# Side-chain replacements in a nanobody designed against UPF0102 protein SAMN05421779_104404

The target was the Rhodospirillales UPF0102 protein SAMN05421779_104404, possibly a single domain of it.

Target sequence: MIETPPTADSKGRRAENVAALTLRFLGWQIEARRFTSGRGSGAGEVDLVARKGPVLAFIEVKARPTTTEALEAVTADQRQRIARAAEGWIAKHPSDAQAQIRFDVIAVPASGRPLHLADAWRPEPEDSAKPRERWRGFAQNT

Starting nanobody (VHH), numbered sequentially along the chain: QVQLQESGGGLVQAGGSLRLSCAASGSIESFPTVGWYRQAPGKQREFVAISFRGKNIYAGSVKGRFTISRDNAKNTVYLQMNSLEPEDTAVYYCNVNTYDSSYWGQGTQVTVSA

Predicted starting complex, target first:
């Protein structure tokens, strides 16, 4: 190899640049790149915040050949960080609460066109209450 | 398609309280954002209160006086309005957003007399 192999961060920056250019070409306004909010375990982070019409999308970019692989690469921890980034964004930009908030993934293959998976995932509601007992319905419905 | 019905508006004296309700035709638990906005005559619609993922955000003019909440079991969004001032007089609109659509109620009038 004539040059230093790309680091994971360098490869991710190239994929992000490609994704951002593609989005702009398709009529998206890039509102922020590498947006962060909060501190410590409550911190939020997302690769791109972009707008098109009524949609405000929080977009994670993965250097992967397919949208399936890109989606699988967005871990549960990353989904939580992205959701927290959306919370931080809305706190800073309350007028954007009227937008249709969406969570997207862009796959950027080594060659070929970026693949945009719109509405790729949805955060779980903050309320994570468990069923009180697995037999509550049994006892109540019999 | 989600339908919204606001209620609880009316005439109240300054210093009084009102509770606005917004009943949705579908489950509000799946909505990323719910909120209240208001529009006074001759003014642009302004944000009042927003709830997003358990985080409540208020306009500075109402912070500490108004409280947004949800009752997911009743598919209803509330706005508790305390210490009302004449400047709070407006039509109040409920807004809910799904991941691909925005829905608005028809509005409810709140009038605060001196």
């Amino acid at each position: 190899m004539i040059e230093t192999p790309p680091t994971a961060d360098s490869k991710g920056r190239r994929a992000e640049n490609v994704a951002a250019l593609t989005l702009r070409f398709l009529g998206w306004q890039i509102e922020a790149r590498r947006f962060t909010s909060g501190r410590g375990s409550g911190a939020g982070e997302v690769d791109l915040v972009a707008r098109k019409g009524p949609v405000l999308a929080f977009i994670e970019v993965k250097a992967r050949p397919t949208t399936t692989e890109a989606l699988e690469a967005v871990t549960a921890d990353q989904r939580q960080r992205i959701a927290r980034a959306a919370e931080g964004w809305i706190a800073k930009h309350p007028s954007d609460a009227q937008a249709q908030i969406r969570f997207d993934v862009i796959a950027v293959p080594a060659s070929g066109r970026p693949l945009h998976l719109a509405d790729a995932w949805r955060p779980e509601p903050e309320d994570s209450a468990k069923p009180r007992e697995r037999w509550r319905g049994f006892a109540q419905n019999t | 398609q989600v339908q919204l019905q606001e209620s609880g508006g009316g005439l109240v004296q300054a210093g009084g309280s009102l509770r606005l309700s917004c009943a949705a035709s579908g489950s509000i638990e799946s909505f990323p954002t719910v909120g209240w906005y208001r529009q006074a005559p001759g003014k642009q619609r302004e944000f009042v209160a927003i709830s997003f993922r358990g985080k409540n955000i208020y306009a500075g003019s109402v912070k500490g006086r108004f409280t947004i909440s949800r009752d997911n079991a009743k598919n209803t969004v509330y706005l508790q309005m305390n210490s009302l001032e004449p400047e709070d007089t407006a039509v109040y609109y409920c807004n809910v957003n799904t991941y691909d659509s925005s829905y608005w109620g028809q509005g409810t009038q709140v009038t605060v007399s001196a």

All structures and changes in binding described here were predicted by a computational model, and none was measured.

## N95I

In the starting design, binder N95 in CDR3 only grazed A97 and Q98 of the target. Replacing it with isoleucine made the modelled interaction weaker, and the starting design remained the current lead.

I95 packed against target Q98, while binder Y37, N97 and S102 gained hydrogen bonds to the target backbone. These added contacts did not explain the loss, although a branched hydrocarbon may have been a poor neighbour for the polar end of Q98.

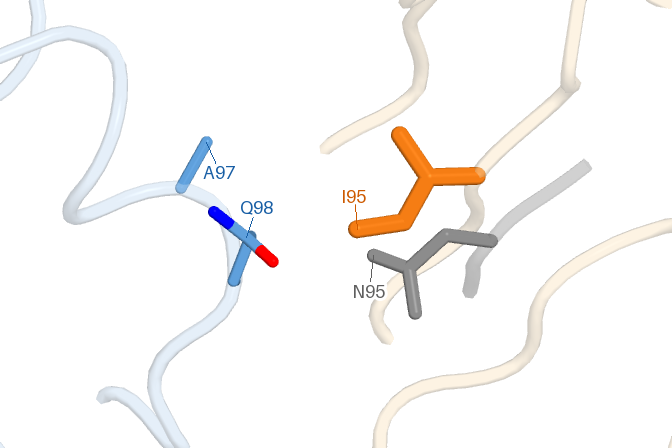
N95I beside target A97 and Q98, with the old side chain in gray, the new one in orange and target residues in blue. Dashes in these pictures mark polar contacts in a single prediction; the text goes by what most predictions agree on, which may be fewer bonds.

## I57F

Binder I57, in CDR2, lay against I90 and A91 on a target helix. With phenylalanine in its place, the modelled interaction was essentially unchanged, and the mutant was set aside. The ring covered the same residues, suggesting that this small hydrophobic surface had room for extra bulk but nothing more to offer it.

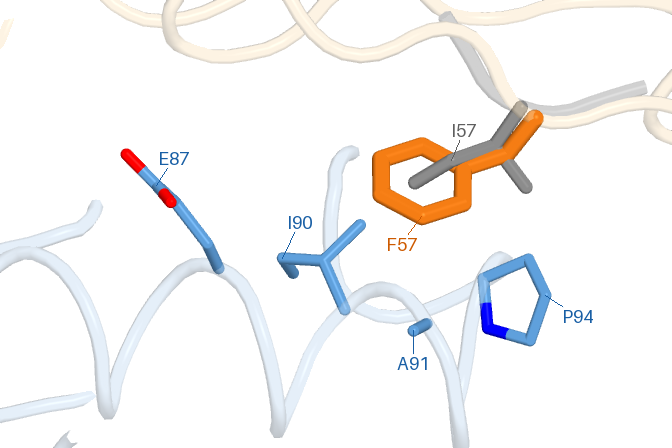
I57F with target E87, I90, A91 and P94.

## P32L

The proline at binder position 32, in CDR1, had no consistent contact with the target. Its replacement by leucine made the modelled interaction much stronger, and this mutant became the current lead.

L32 reached I101 on a target strand. Elsewhere, binder T33 gained a hydrogen bond to the backbone of target A97 and binder Y37 gained one to target Q98, while binder Y99 lost its packing on target P123. In this background, the gain may have come from covering a hydrophobic side chain, from a better seating of the surrounding residues, or from both.

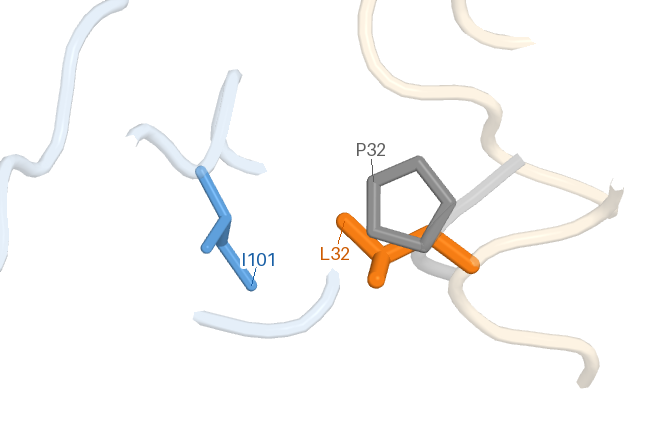
P32L with target I101.

## K55R

Binder K55 in CDR2 rested on target E87. Exchanging it for arginine, which preserved the positive charge, left the modelled interaction about as strong as before, so lysine was kept.

R55 merely brushed target E87, G88 and A91, and the backbone of binder D100 lost a hydrogen bond to target Q100. Neither basic residue formed a salt bridge with E87, which may be why the choice between them mattered little.

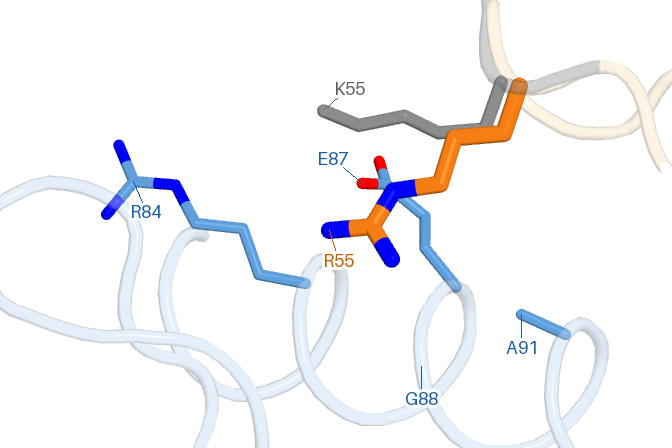
K55R with target R84, E87, G88 and A91.

## R53L

In the current lead, CDR2 residue R53 packed against target E87 and P123 and formed a salt bridge with E87. Leucine was substituted, and the modelled interaction grew stronger. The replacement was carried forward alongside P32L.

L53 gave up the salt bridge but kept the packing and extended it to target A83. The binder shifted, gaining a hydrogen bond from its N95 to target Q98. It also lost the hydrogen bonds of its T33 and D100 to target A97 and Q100, and the packing of its Y37 on target Q98. A compact nonpolar group probably suited the surface formed by A83, P123 and the carbon chain of E87. Exposed salt bridges often contribute little, because water competes for both charges.

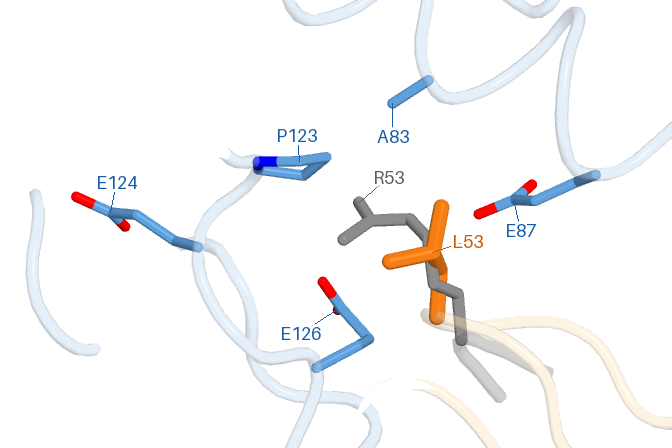
R53L with target A83, E87, P123, E124 and E126.

## I57T

Binder I57, still packed on target I90 and A91, was next replaced by the smaller, more polar threonine. No appreciable change in the modelled interaction followed, and isoleucine stayed. In a shifted pose, T57 retained A91 but no longer reached I90. Together with the phenylalanine mutant, this suggested a tolerant position at the edge of the hydrophobic contact.

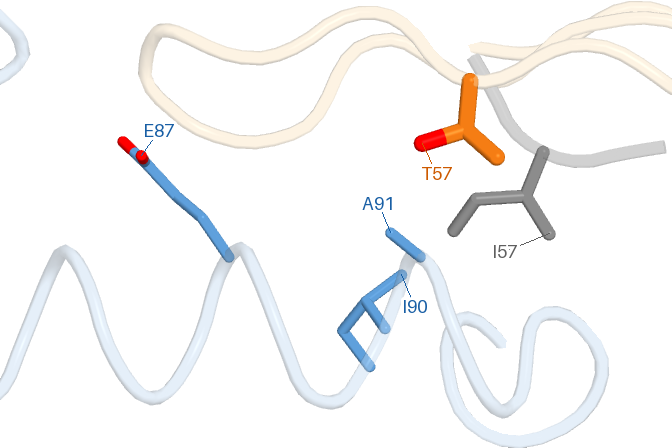
I57T with target E87, I90 and A91.

## F52I

The ring of binder F52, in CDR2, touched A86, E87 and I90 on the target helix and I101 on the strand. Isoleucine at this position weakened the modelled interaction and was not adopted.

I52 held on to E87 and I90 but lost A86 and I101. As the binder moved, its N95 lost the hydrogen bond to target Q98, and its D100 backbone regained the one to target Q100. Hydrophobicity alone was apparently insufficient, since the shorter side chain could not span helix and strand as the ring had.

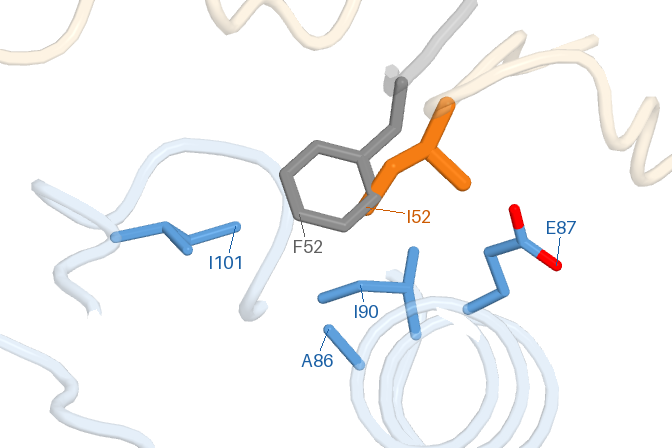
F52I with target A86, E87, I90 and I101.

## Y99R

Binder Y99 in CDR3 packed against target F103, on a strand, and R122, in a loop. When it was changed to arginine, the modelled interaction became weaker, and the current lead kept its tyrosine.

R99 formed a salt bridge with target D119, but it left F103 and lay against the similarly charged R122. The pose shifted, restoring the hydrogen bonds of binder T33 and D100 and breaking that of binder N95. Lost aromatic packing and charge repulsion probably outweighed the new ion pair.

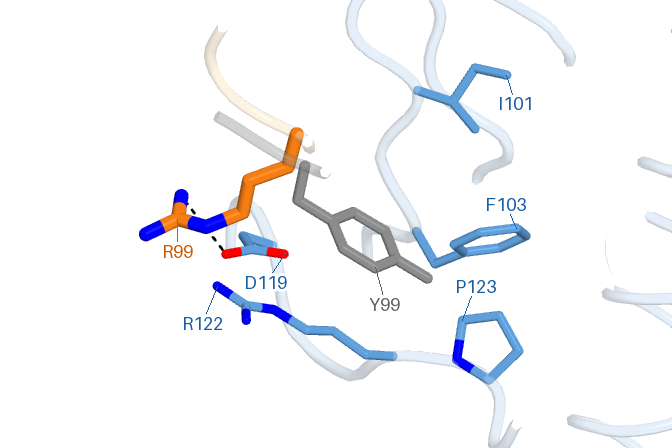
Y99R with target I101, F103, D119, R122 and P123.

## G54R

Binder G54, in CDR2, met the target through a backbone hydrogen bond to E87. Introducing arginine gave a stronger modelled interaction, and the current lead became P32L/R53L/G54R.

In the altered pose, R54 preserved the backbone bond and packed against target R84, despite their like charges. The contacts offered no clear explanation. A long basic side chain may have added surface while complementing acidic target residues in the vicinity, such as E87 and E126.

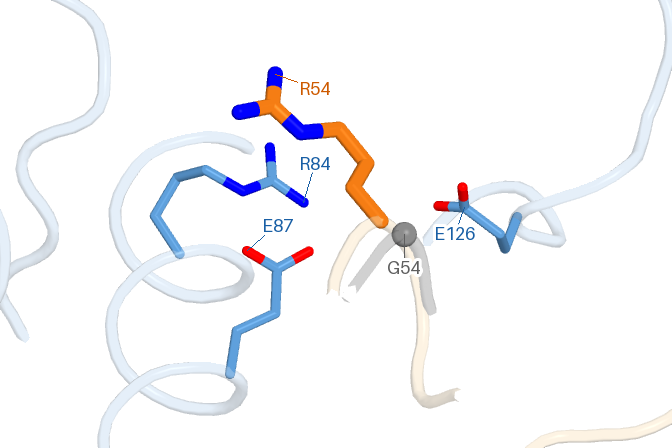
G54R with target R84, E87 and E126.

## R54K

Binder R54, with its packing on target R84 and backbone bond to target E87, was then exchanged for lysine. The modelled interaction held roughly level, and arginine was retained.

The binder moved, and K54 kept the backbone bond but traded the R84 contact for a salt bridge with target D127. Packing on R84 therefore seemed dispensable, with either long, positively charged residue serving about equally well.

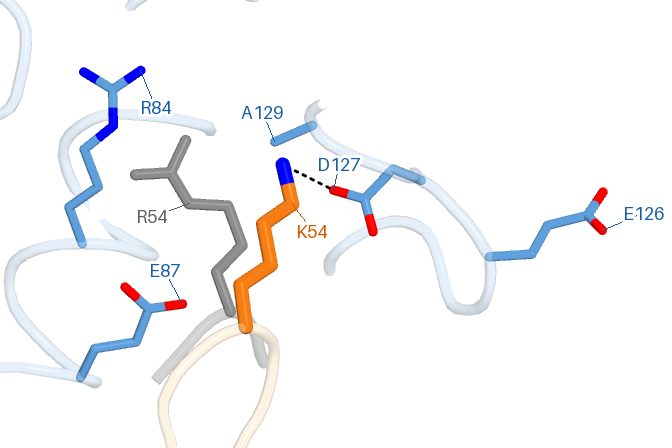
R54K with target R84, E87, E126, D127 and A129.

## E29N

Binder E29 in CDR1 made no persistent target contact. Replacement with neutral asparagine had little effect on the modelled interaction and was not carried forward. Although the pose shifted, N29 also stayed clear of the target, so the charge here probably played little part.

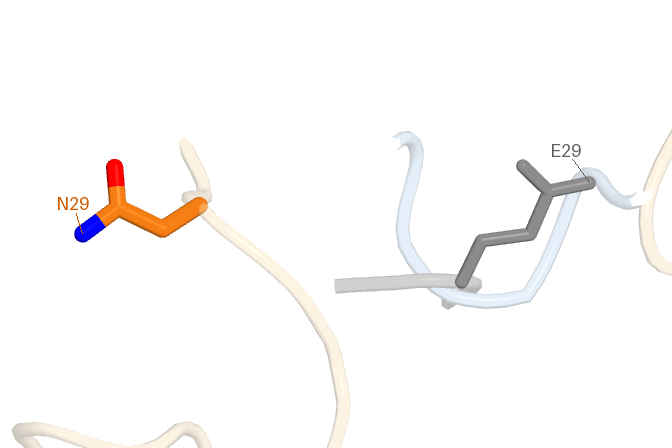
E29N, with the old binder superimposed on the new pose and no target residue near enough to be drawn.

## F52N

Binder F52, which linked target A86, E87 and I90 to I101, was replaced by asparagine. The modelled interaction became far weaker, and the current lead was unchanged.

The mutant could not be placed on the target with confidence, so no new contacts could be assigned. A small polar amide was presumably unable to cover this largely nonpolar site. That reading agreed with the smaller loss for isoleucine, which had at least kept the hydrophobic character.

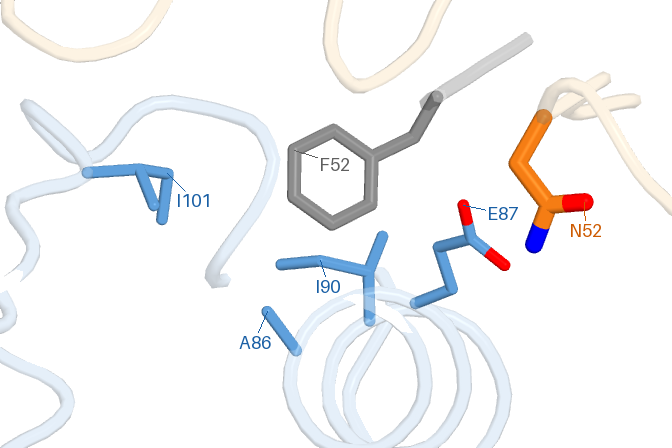
F52N with target A86, E87, I90 and I101.

## E29S

Another mutant placed serine at binder position 29, where glutamate had no stable partner on the target. The modelled interaction was neither clearly stronger nor weaker, so E29 remained. After a change in pose, S29 just skimmed target P125, again suggesting a position on the margin of the interface.

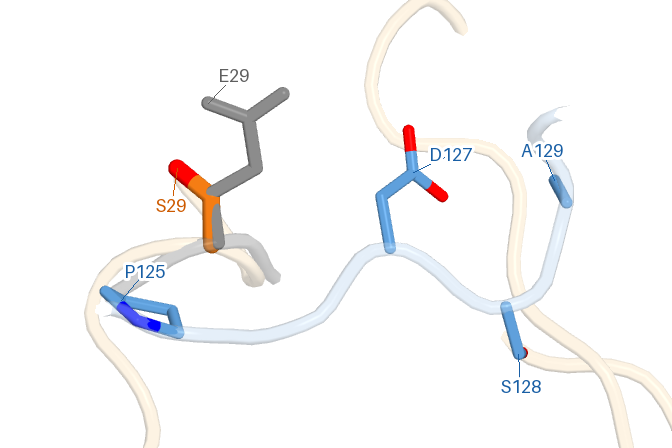
E29S with target P125, D127, S128 and A129.

## L32P

Binder L32, packed on target I101, was returned to the original proline. The modelled interaction stayed about the same, and the current lead retained leucine.

P32 lost the I101 contact, and binder R54 came away from target R84. In the shifted pose, however, binder E29 packed on target P125 and binder D100 formed a salt bridge with target R122. These contacts may have compensated. The large earlier benefit of leucine thus appeared to depend on context, fading once L53 and R54 were present.

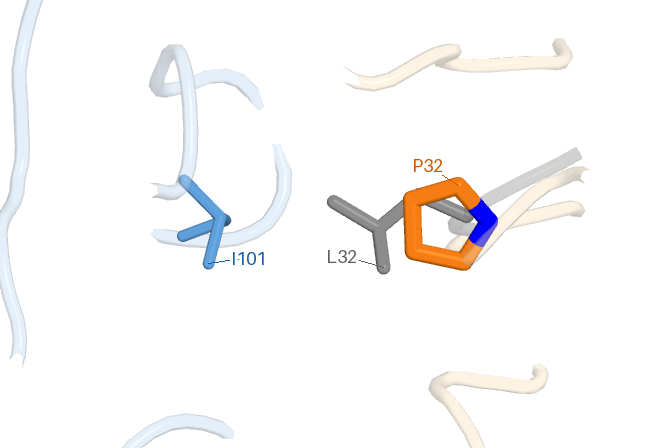
L32P with target I101.

## N95Q

Binder N95, by now hydrogen-bonded to target Q98, was lengthened to glutamine. This made no real difference to the modelled interaction, and asparagine was kept.

Q95 made only glancing contact with Q98, but the binder shifted and its N97 gained hydrogen bonds to the backbone of target Q98 and A99, possibly offsetting the lost bond. Both amides were thus tolerated here, whereas isoleucine had been unfavorable in the starting background.

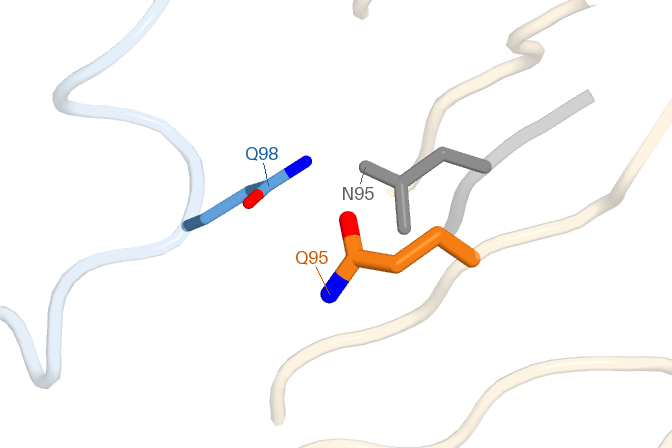
N95Q with target Q98.

## I28L

Binder I28 in CDR1 had no lasting contact with the target. Its isomer leucine produced a modelled interaction of similar strength and was not retained. The pose changed, but L28 likewise found no partner, so the branching of this side chain was probably immaterial to the interface.

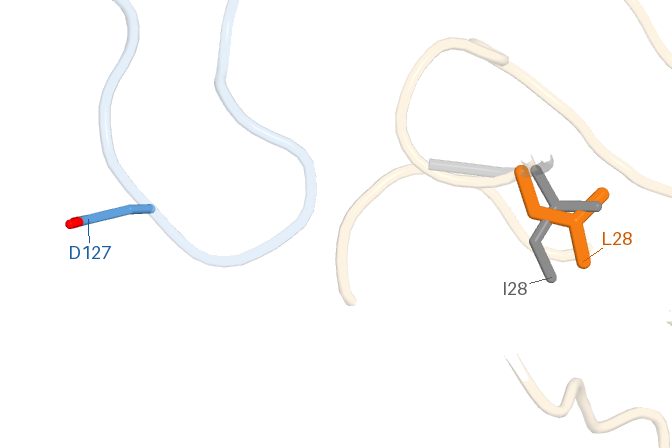
I28L with target D127.

## S102A

Binder S102, in CDR3, lightly touched target Q98. Removing its hydroxyl by replacement with alanine left the modelled interaction much as it was, and serine stayed. A102 made no consistent contact in the shifted pose, implying that the original touch had contributed little.

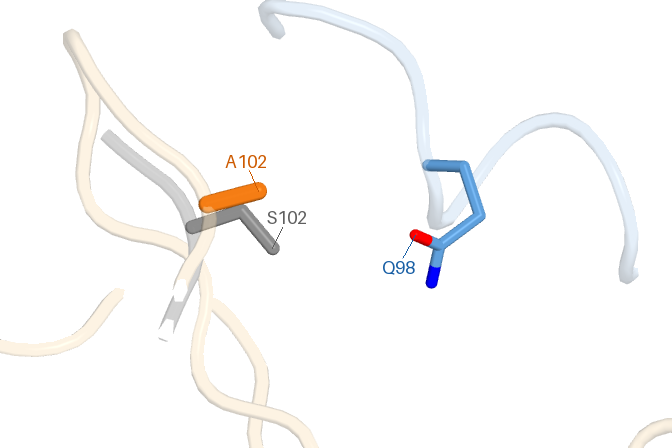
S102A with target Q98.

## The resulting design

The best design overall was P32L/R53L/G54R. Its modelled interaction was far stronger than that of the starting nanobody, and its interface was predicted with confidence.

Final sequence: QVQLQESGGGLVQAGGSLRLSCAASGSIESFLTVGWYRQAPGKQREFVAISFLRKNIYAGSVKGRFTISRDNAKNTVYLQMNSLEPEDTAVYYCNVNTYDSSYWGQGTQVTVSA

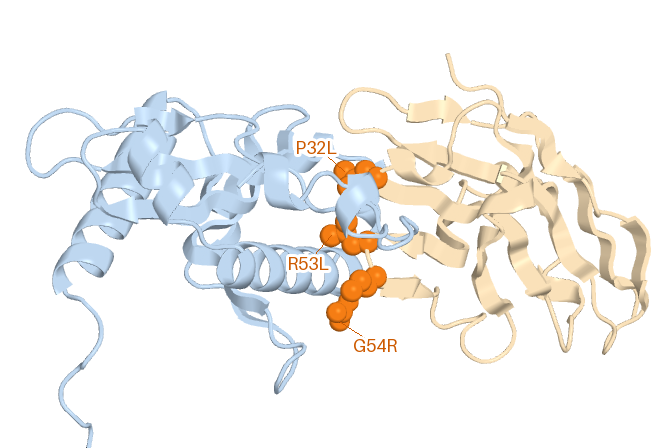
The whole final complex, with the target in pale blue, the binder in pale orange and side chains that differ from the start as orange spheres.

## What the predictions favored for this target

The predictions favored a mainly nonpolar contact with the target's helical surface and the strand beside it, made largely by CDR2. Binder position 52 needed a large hydrophobic side chain, best supplied by phenylalanine among those tried, to join target A86, E87 and I90 to I101. Position 53 favored leucine over arginine against target A83, E87 and P123. Position 54 favored arginine over glycine, with lysine a comparable alternative. In CDR3, position 99 favored an aromatic ring against target F103 and R122.

Leucine at binder position 32, against target I101, helped greatly at first but was replaceable later, and position 95 accepted either amide beside target Q98. Binder F47 and I50 packed on target P94, and binder Y37 hydrogen-bonded to target Q98, but their importance was not tested. Binder positions 28, 29, 55, 57 and 102 tolerated the replacements tried without benefiting from them.

The predictions argued against a smaller or polar residue at binder position 52, against isoleucine at 95, and against a positive charge at 99 beside target R122. Salt bridges were a poor guide: the modelled interaction strengthened when one was given up at position 53 and weakened when one was gained at the expense of aromatic packing at position 99.